# Side-chain replacements in an antibody Fv against a Nocardia DUF3263 protein

The starting design was an antibody Fv modelled against a largely helical surface of a DUF3263 domain-containing protein from Nocardia. All structures and binding effects described here were computed, not measured.

Target: MNRHENDILEFATAWAPYGGNDAEAFVRFGLSSREFHTRLLRLLCSPAARILANTTVARLRAQCVDRLEHR

Starting design: VH: QVQLVQSGAEVKKPGASVKVSCKGSGYFYTYVLLHWVRQAPGQRLEWIGEILTTVGYTKYNQKFKGRVTLTVDISASTAYMELSSLRSEDTAVYYCARYDQYQSFDIWGQGTLVTVSS VL: DVVMTQSPLSLPVTPGEPASISCRSSQSLVDSSGNNYLNWYLQKPGQSPQLLIYGGSNRFSGVPDRFSGSGSGTDFTLKISRVEAEDVGVYYCMQDFHDPPTFGQGTKVEIK

This is the structural model for those sequences.
């Protein structure tokens, strides 16, 4: 896992209690909501997820699915 | 029970392309990582790439970038690996495998032998 | 790429005796939380690989307790307390911490 991927996980974890922050994700990463949540979901399915609490992973997966199916 | 069933053995000439299918049973074909790995005769297993299903996001081993394409047909619950510009050293058994974030490759297809001979 | 080195490459065993397989990685496979990203697979003759051990020491569902994994960082061991005839095949270690994932050469376990 590289620094960019770690930054995505840290950002997503920080904003998870608020349901995410797509505007700030775009400002910080240059990624649209769909691009951001695609990359986040891949990380949550990868070994990178092992550094997160299970409840955080579940919350973030739900956020990703919601964004990817409803945007 | 979750299973991955791959297409049958293929014999190809150098320069041709091959497309191997991997059909899943059960619920797992949405939002999962599906990987492709190969094993040439007498060689170690070698990672080819991965695809995040439904979304279609791919990553490839740099060794194969430009020659490999991974796709998924969600309605058919089937993933595909296409390898172009085949060489004799591409002769191998090709596997699809589901990746679990905690347990690594926990489900494997039965393998597909691809033989490249002139 | 991370190089995974197994020893021995060939391991003839007598049924009922223990077996031990070593795996060494060229880079550390442990994260800051202590998770090890080392997995063990068995490929029985004519079959696809099957998961035995994940995360260094955790047995996968259905794997007999005669199989155990240990080690951390760069040095890992798979042990079989009492080898049975069904245990023959090629054992591989695999790391999934560094991109790309890489496998060891394999250790062929066979009945002598």

H: and L: mark the binder's heavy and light chains, and unprefixed residues belong to the target. Numbering is sequential along each chain.

The second heavy-chain binding loop, CDR-H2, lay against Thr38, Leu41 and Arg42, with H:Glu50 forming a salt bridge to Arg42. CDR-H3 covered the stretch from Cys45 to Asn54, while the light chain met Pro47 and Arg50. Each variant was built on and compared with the working design, the best found up to that point.

## H:Tyr31→Leu and H:Tyr99→Arg

H:Tyr31 rested against Leu41, Val65 and Glu69, hydrogen-bonding to the last, and H:Tyr99 covered Ser46 and Pro47. With leucine and arginine in their places, predicted affinity was severely compromised. No reliable pose emerged. One possible cause was the added positive charge near Arg50.

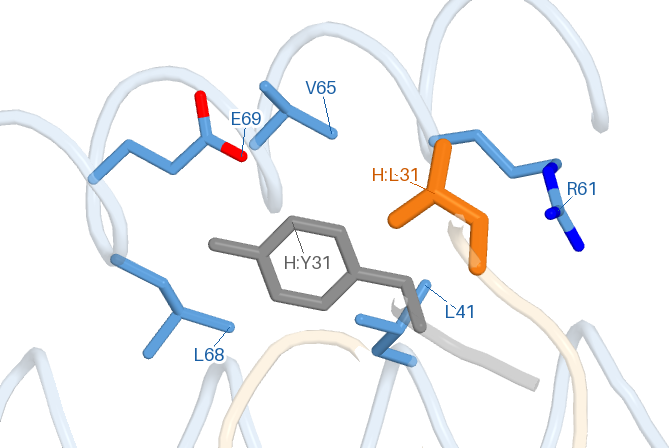
H:Tyr31→Leu near Leu41, Val65 and Glu69, with the old side chain gray, the new one orange and target residues blue. Dashes in these pictures mark polar contacts in a single prediction; the discussion ignores those that don't recur across predictions.

## H:Leu52→Ile and L:Tyr37→Thr

H:Leu52 contacted Leu41 and Arg42, and L:Tyr37 lay against Pro47 and Arg50. The isoleucine and threonine pair was a heavy loser for predicted binding. The complex could not be modelled with confidence. These side chains, both branched close to the backbone, may have lacked the necessary shape or reach.

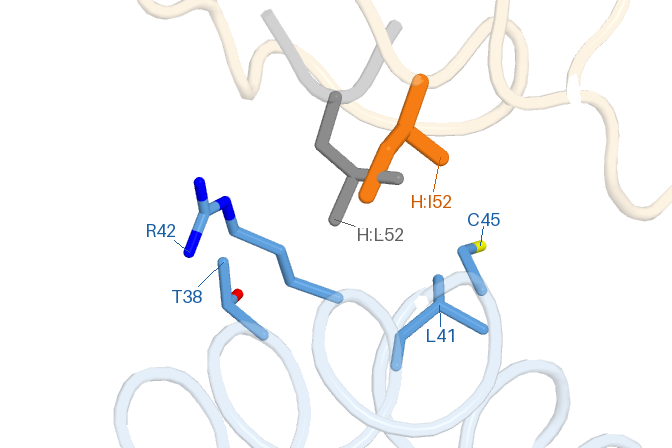
H:Leu52→Ile beside Thr38, Leu41, Arg42 and Cys45.

## H:Val32→Tyr and H:Tyr99→Phe

H:Val32 had no consistent target contact, whereas H:Tyr99 sat on Ser46 and Pro47. Under replacement by tyrosine and phenylalanine, respectively, predicted binding improved, and both entered the working design. H:Tyr32 grazed Cys45, and H:Phe99 kept the old ring's contacts. The hydroxyl at H:99 thus seemed dispensable, although either replacement could have supplied the gain.

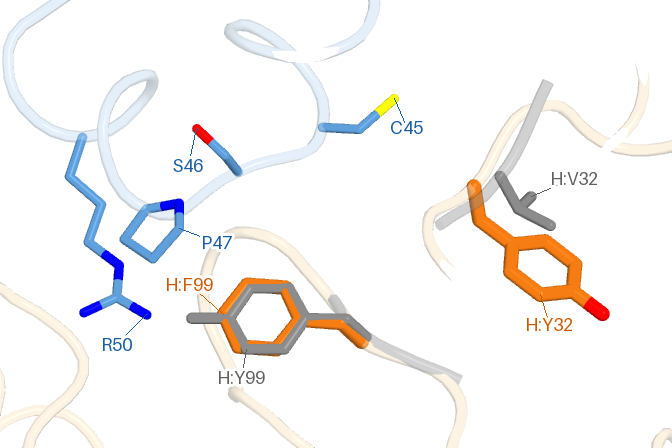
H:Tyr99→Phe and H:Val32→Tyr with Cys45, Ser46, Pro47 and Arg50.

## H:Tyr32→Phe and H:Phe99→Ile

Phenylalanine replaced the tyrosine near Cys45, and isoleucine replaced the ring over Ser46 and Pro47. The complex was predicted to form far less readily. H:Phe32 still grazed Cys45, but H:Ile99 only skimmed Cys45, Ser46 and Pro47. Although L:Phe97 reached Met1, CDR-H3 lost contacts with Ala49 and Arg50, suggesting that the ring at H:99 had helped seat the loop.

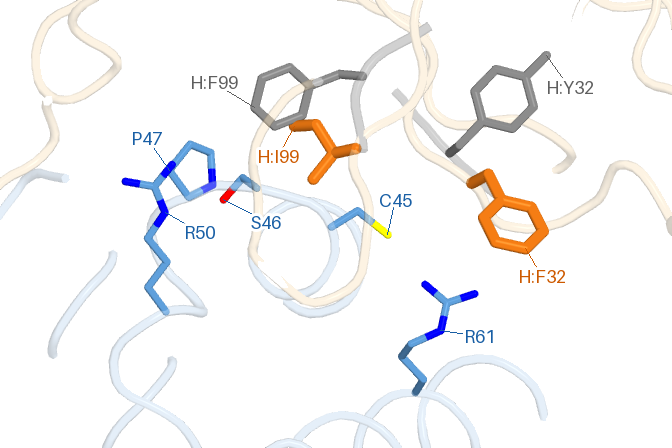
H:Phe99→Ile and H:Tyr32→Phe with Cys45, Ser46, Pro47 and Arg50.

## H:Tyr32→Ile and H:Lys59→Tyr

H:Tyr32 brushed Cys45, and H:Lys59 stood near the similarly charged Arg42. The expected effect of isoleucine and tyrosine there was weaker binding. Neither kept a steady contact, and the binder shifted, gaining contacts at Val57 and Leu68 while CDR-H3 lost others at Cys45 and Arg50. Any relief of charge repulsion was apparently outweighed.

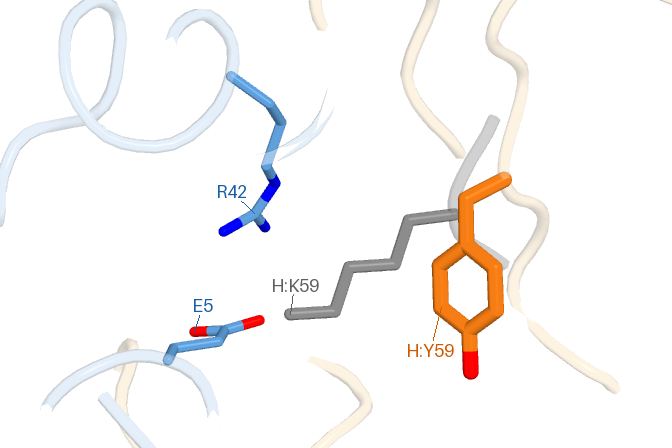
H:Lys59→Tyr with Glu5 and Arg42.

## H:Gln103→Val and L:Asp96→Glu

H:Gln103 made glancing contact with Arg50, while L:Asp96 touched Pro47 and formed a salt bridge with Arg50. With valine and glutamate, predicted affinity improved, and both were carried forward. The contacts were unchanged and did not explain the gain, though the longer glutamate may have reached Arg50 more comfortably.

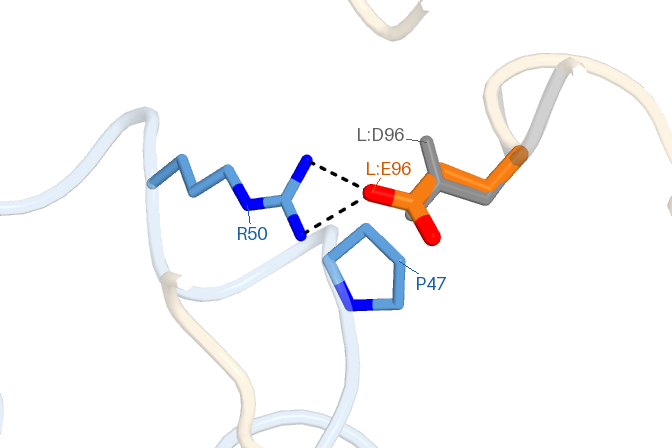
L:Asp96→Glu beside Pro47 and Arg50.

## H:Leu33→Ile and H:Thr54→Ala

H:Leu33 lay against Cys45 and Ser46, while H:Thr54 had no lasting contact. The isoleucine and alanine pair was a winner for predicted binding and joined the working design.

H:Ile33 now met Arg42 and Cys45, H:Ala54 brushed Leu41, and H:Lys59 settled against Arg42. H:Tyr31 gained contact with Arg61 but lost Val65 and its hydrogen bond to Glu69. A closer nonpolar fit along the helix bearing Arg42 may have helped, but neither replacement could be credited alone.

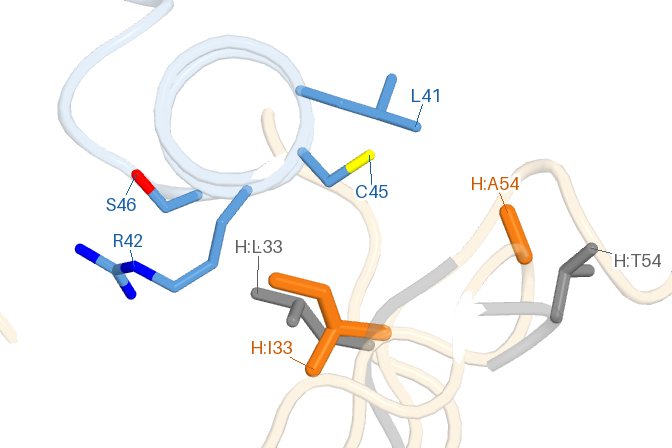
H:Leu33→Ile and H:Thr54→Ala with Leu41, Arg42, Cys45 and Ser46.

## H:Leu52→Ile and H:Gln101→Arg

H:Leu52 fitted against Leu41, Arg42 and Cys45. H:Gln101 contacted Cys45, Ser46 and Ala49, and its backbone hydrogen-bonded to Arg50. With isoleucine and arginine substituted, predicted binding was greatly impaired. No dependable pose was found. Arginine may have been repelled by Arg50, though H:Ile52 had also appeared in an earlier large loss.

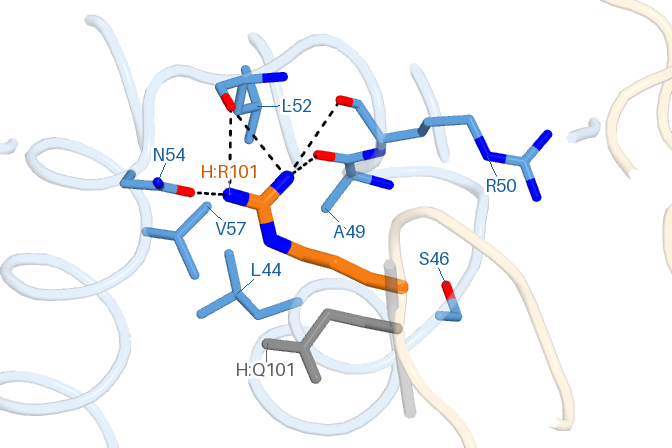
H:Gln101→Arg among Ser46, Ala49, Arg50 and Asn54.

## H:Tyr31→Gly and H:Tyr102→Phe

H:Tyr31 leaned on Arg61 and hydrogen-bonded to it through the backbone, while H:Tyr102 hydrogen-bonded to Asn54. With glycine and phenylalanine, the complex was expected to form less readily. H:Gly31 retained only the backbone bond, H:Phe102 touched Asn54 without bonding, and H:Gln101 lost Ala49. Either the missing ring or the missing hydroxyl could have been responsible.

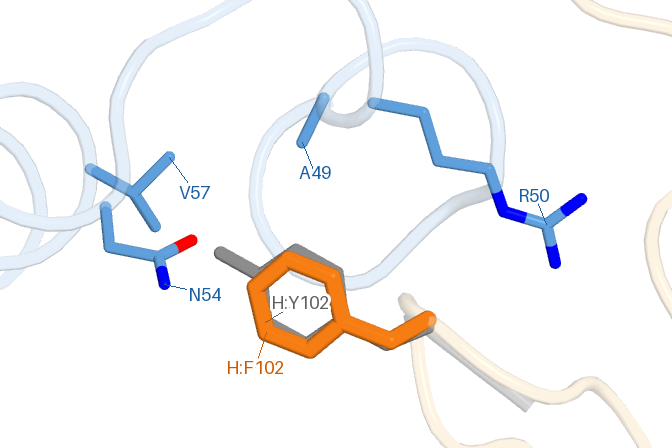
H:Tyr102→Phe with Ala49, Arg50, Asn54 and Val57.

## H:Leu52→Ser and L:Tyr37→Asp

Serine replaced the leucine against Leu41, Arg42 and Cys45, and aspartate replaced the tyrosine over Pro47 and Arg50. The predicted effect was much weaker binding. The binder's placement became uncertain. Small polar groups probably sacrificed nonpolar packing that an extra charge near Arg50 could not repay.

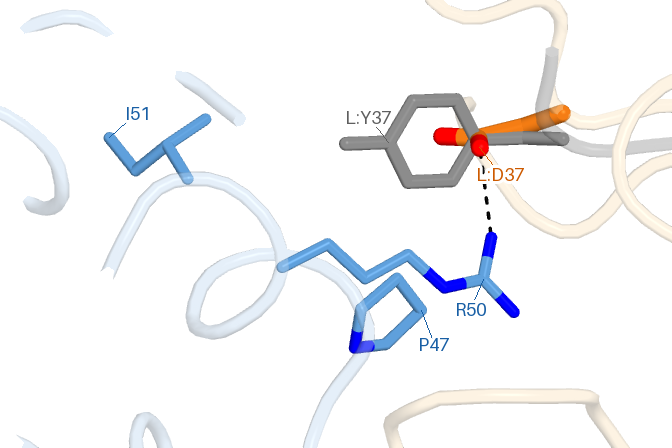
L:Tyr37→Asp near Pro47, Arg50 and Ile51.

## H:Glu50→Trp and H:Val103→Asp

H:Glu50 formed the salt bridge to Arg42, and H:Val103 lightly touched Arg50. With tryptophan and aspartate, computed affinity was badly compromised. No trustworthy pose resulted. Tryptophan could not preserve the charge pair, and aspartate may have been costly to shield from water.

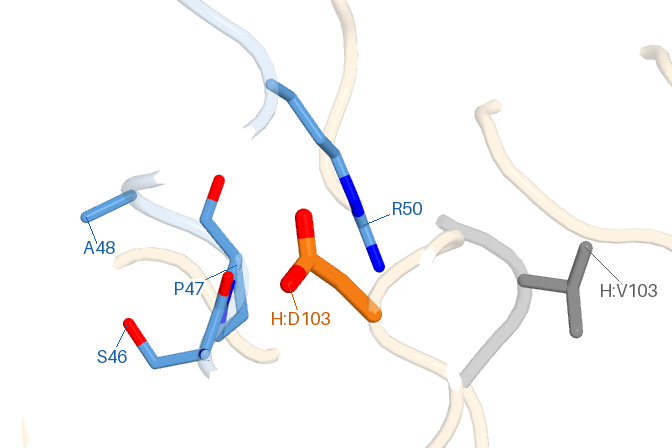
H:Val103→Asp, laid onto the working design's pose, with Ser46, Pro47, Ala48 and Arg50.

## H:Tyr31→Phe and H:Phe99→Ile

H:Tyr31 engaged Arg61, and H:Phe99 covered Ser46 and Pro47. The phenylalanine and isoleucine pair lost heavily in predicted binding. H:Phe31 merely brushed Cys45 and Arg61, and H:Ile99 held Ser46 but not Pro47. L:Phe97 gained Met1, while H:Gln101 lost Cys45, Ser46 and its bond to Arg50. This loosening of CDR-H3 again implicated H:Ile99 without isolating it.

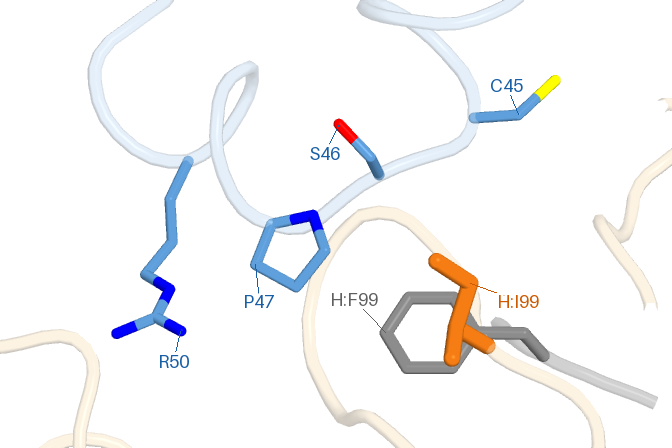
H:Phe99→Ile with Cys45, Ser46, Pro47 and Arg50.

## H:Glu50→Asp and H:Val103→Glu

The glutamate paired with Arg42 was shortened to aspartate, and the valine bordering Arg50 became glutamate. Modelled binding was severely impaired, and the pose was left unresolved. The shorter acid may have failed to reach Arg42, or H:103 may have tolerated negative charge poorly.

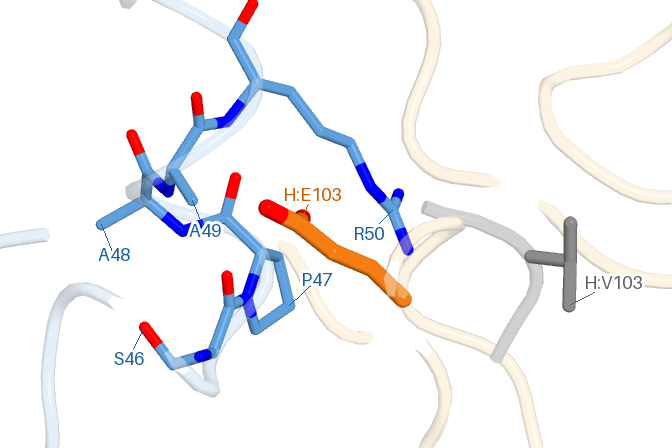
H:Val103→Glu, laid onto the working design's pose, with Ser46, Pro47, Ala49 and Arg50.

## H:Val55→Ile and H:Tyr102→Arg

H:Val55 touched Leu68, and H:Tyr102 hydrogen-bonded to Asn54. With isoleucine and arginine, the complex was predicted to form less readily. H:Ile55 met Thr38 instead. H:Arg102 bonded to Asn54 and to the target's backbone at Arg50 and Leu52, while H:Gln101 gained a bond to the Ala49 backbone. These contacts did not readily explain the loss, but new hydrogen bonds need not repay the cost of taking a charge out of water.

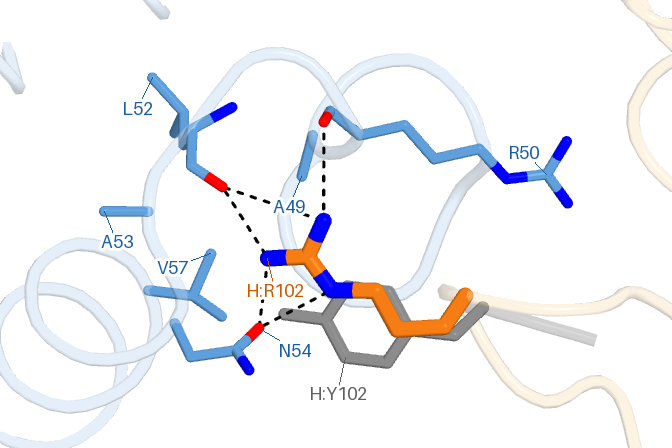
H:Tyr102→Arg with the target's Ala49, Arg50, Leu52 and Asn54.

## H:Phe99→Leu and L:Asp31→Ser

H:Phe99 rested on Ser46 and Pro47, and L:Asp31 just reached Ile51. The expected effect of leucine and serine was weaker binding. H:Leu99 kept the ring's partners, but L:Ser31 had no steady contact. H:Gln101 lost Ala49, and both it and L:Tyr37 lost Arg50. A new backbone bond from H:Tyr102 to Arg50 and contact between L:Phe97 and Met1 apparently did not compensate.

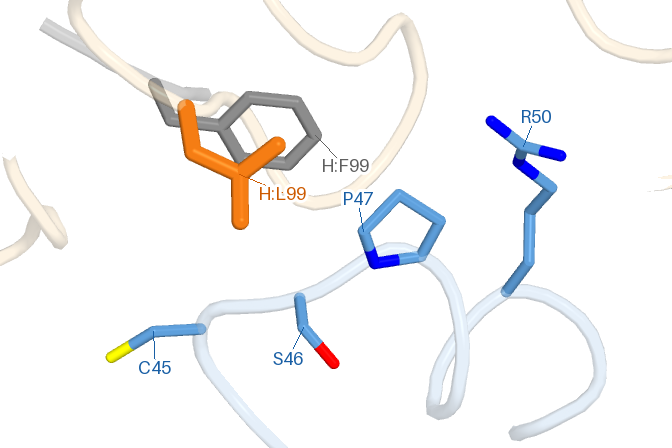
H:Phe99→Leu with Cys45, Ser46, Pro47 and Arg50.

## The resulting design

The best design combined H:Val32→Tyr, H:Leu33→Ile, H:Thr54→Ala, H:Tyr99→Phe, H:Gln103→Val and L:Asp96→Glu. It was predicted to bind far better than the starting design. Its confidently modelled interface also included a salt bridge from H:Lys59 to Glu5 and a hydrogen bond between the backbones of L:Phe97 and Met1.

Final design: VH: QVQLVQSGAEVKKPGASVKVSCKGSGYFYTYYILHWVRQAPGQRLEWIGEILTAVGYTKYNQKFKGRVTLTVDISASTAYMELSSLRSEDTAVYYCARFDQYVSFDIWGQGTLVTVSS VL: DVVMTQSPLSLPVTPGEPASISCRSSQSLVDSSGNNYLNWYLQKPGQSPQLLIYGGSNRFSGVPDRFSGSGSGTDFTLKISRVEAEDVGVYYCMQEFHDPPTFGQGTKVEIK

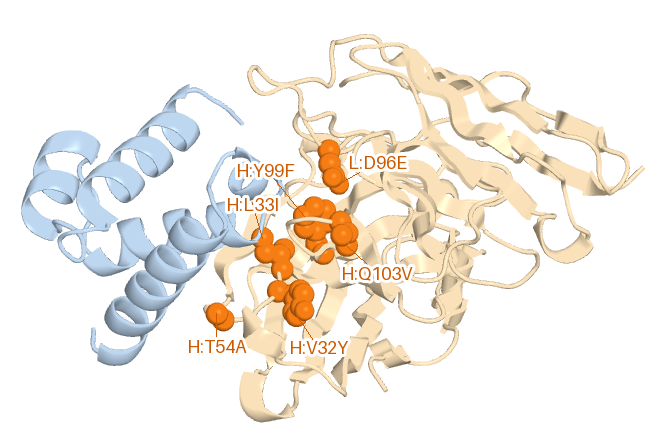
The final complex, with the target pale blue, the binder pale orange and side chains that differ from the start as orange spheres.

## What the predictions favored

The predictions favored acidic partners for the target's central arginines, flanked by nonpolar side chains. H:Glu50 paired with Arg42, while H:Ile33, H:Leu52 and H:Tyr57 covered the helix from Thr38 to Cys45. L:Glu96 paired with Arg50, the aromatic H:Phe99 and L:Tyr37 met Pro47, and the neutral H:Gln101 spanned Cys45 to Arg50. Further out, tyrosines at H:31 and H:102 engaged Arg61 and Asn54.

Disfavored variants removed the rings at H:99 or L:37, altered H:Leu52, placed arginine in CDR-H3, or replaced H:Glu50 while adding an acid at H:103. Because replacements came in pairs, these individual preferences remained inferences. The predicted gains came from mostly modest changes of shape that kept both arginine salt bridges and the aromatic cover over Pro47.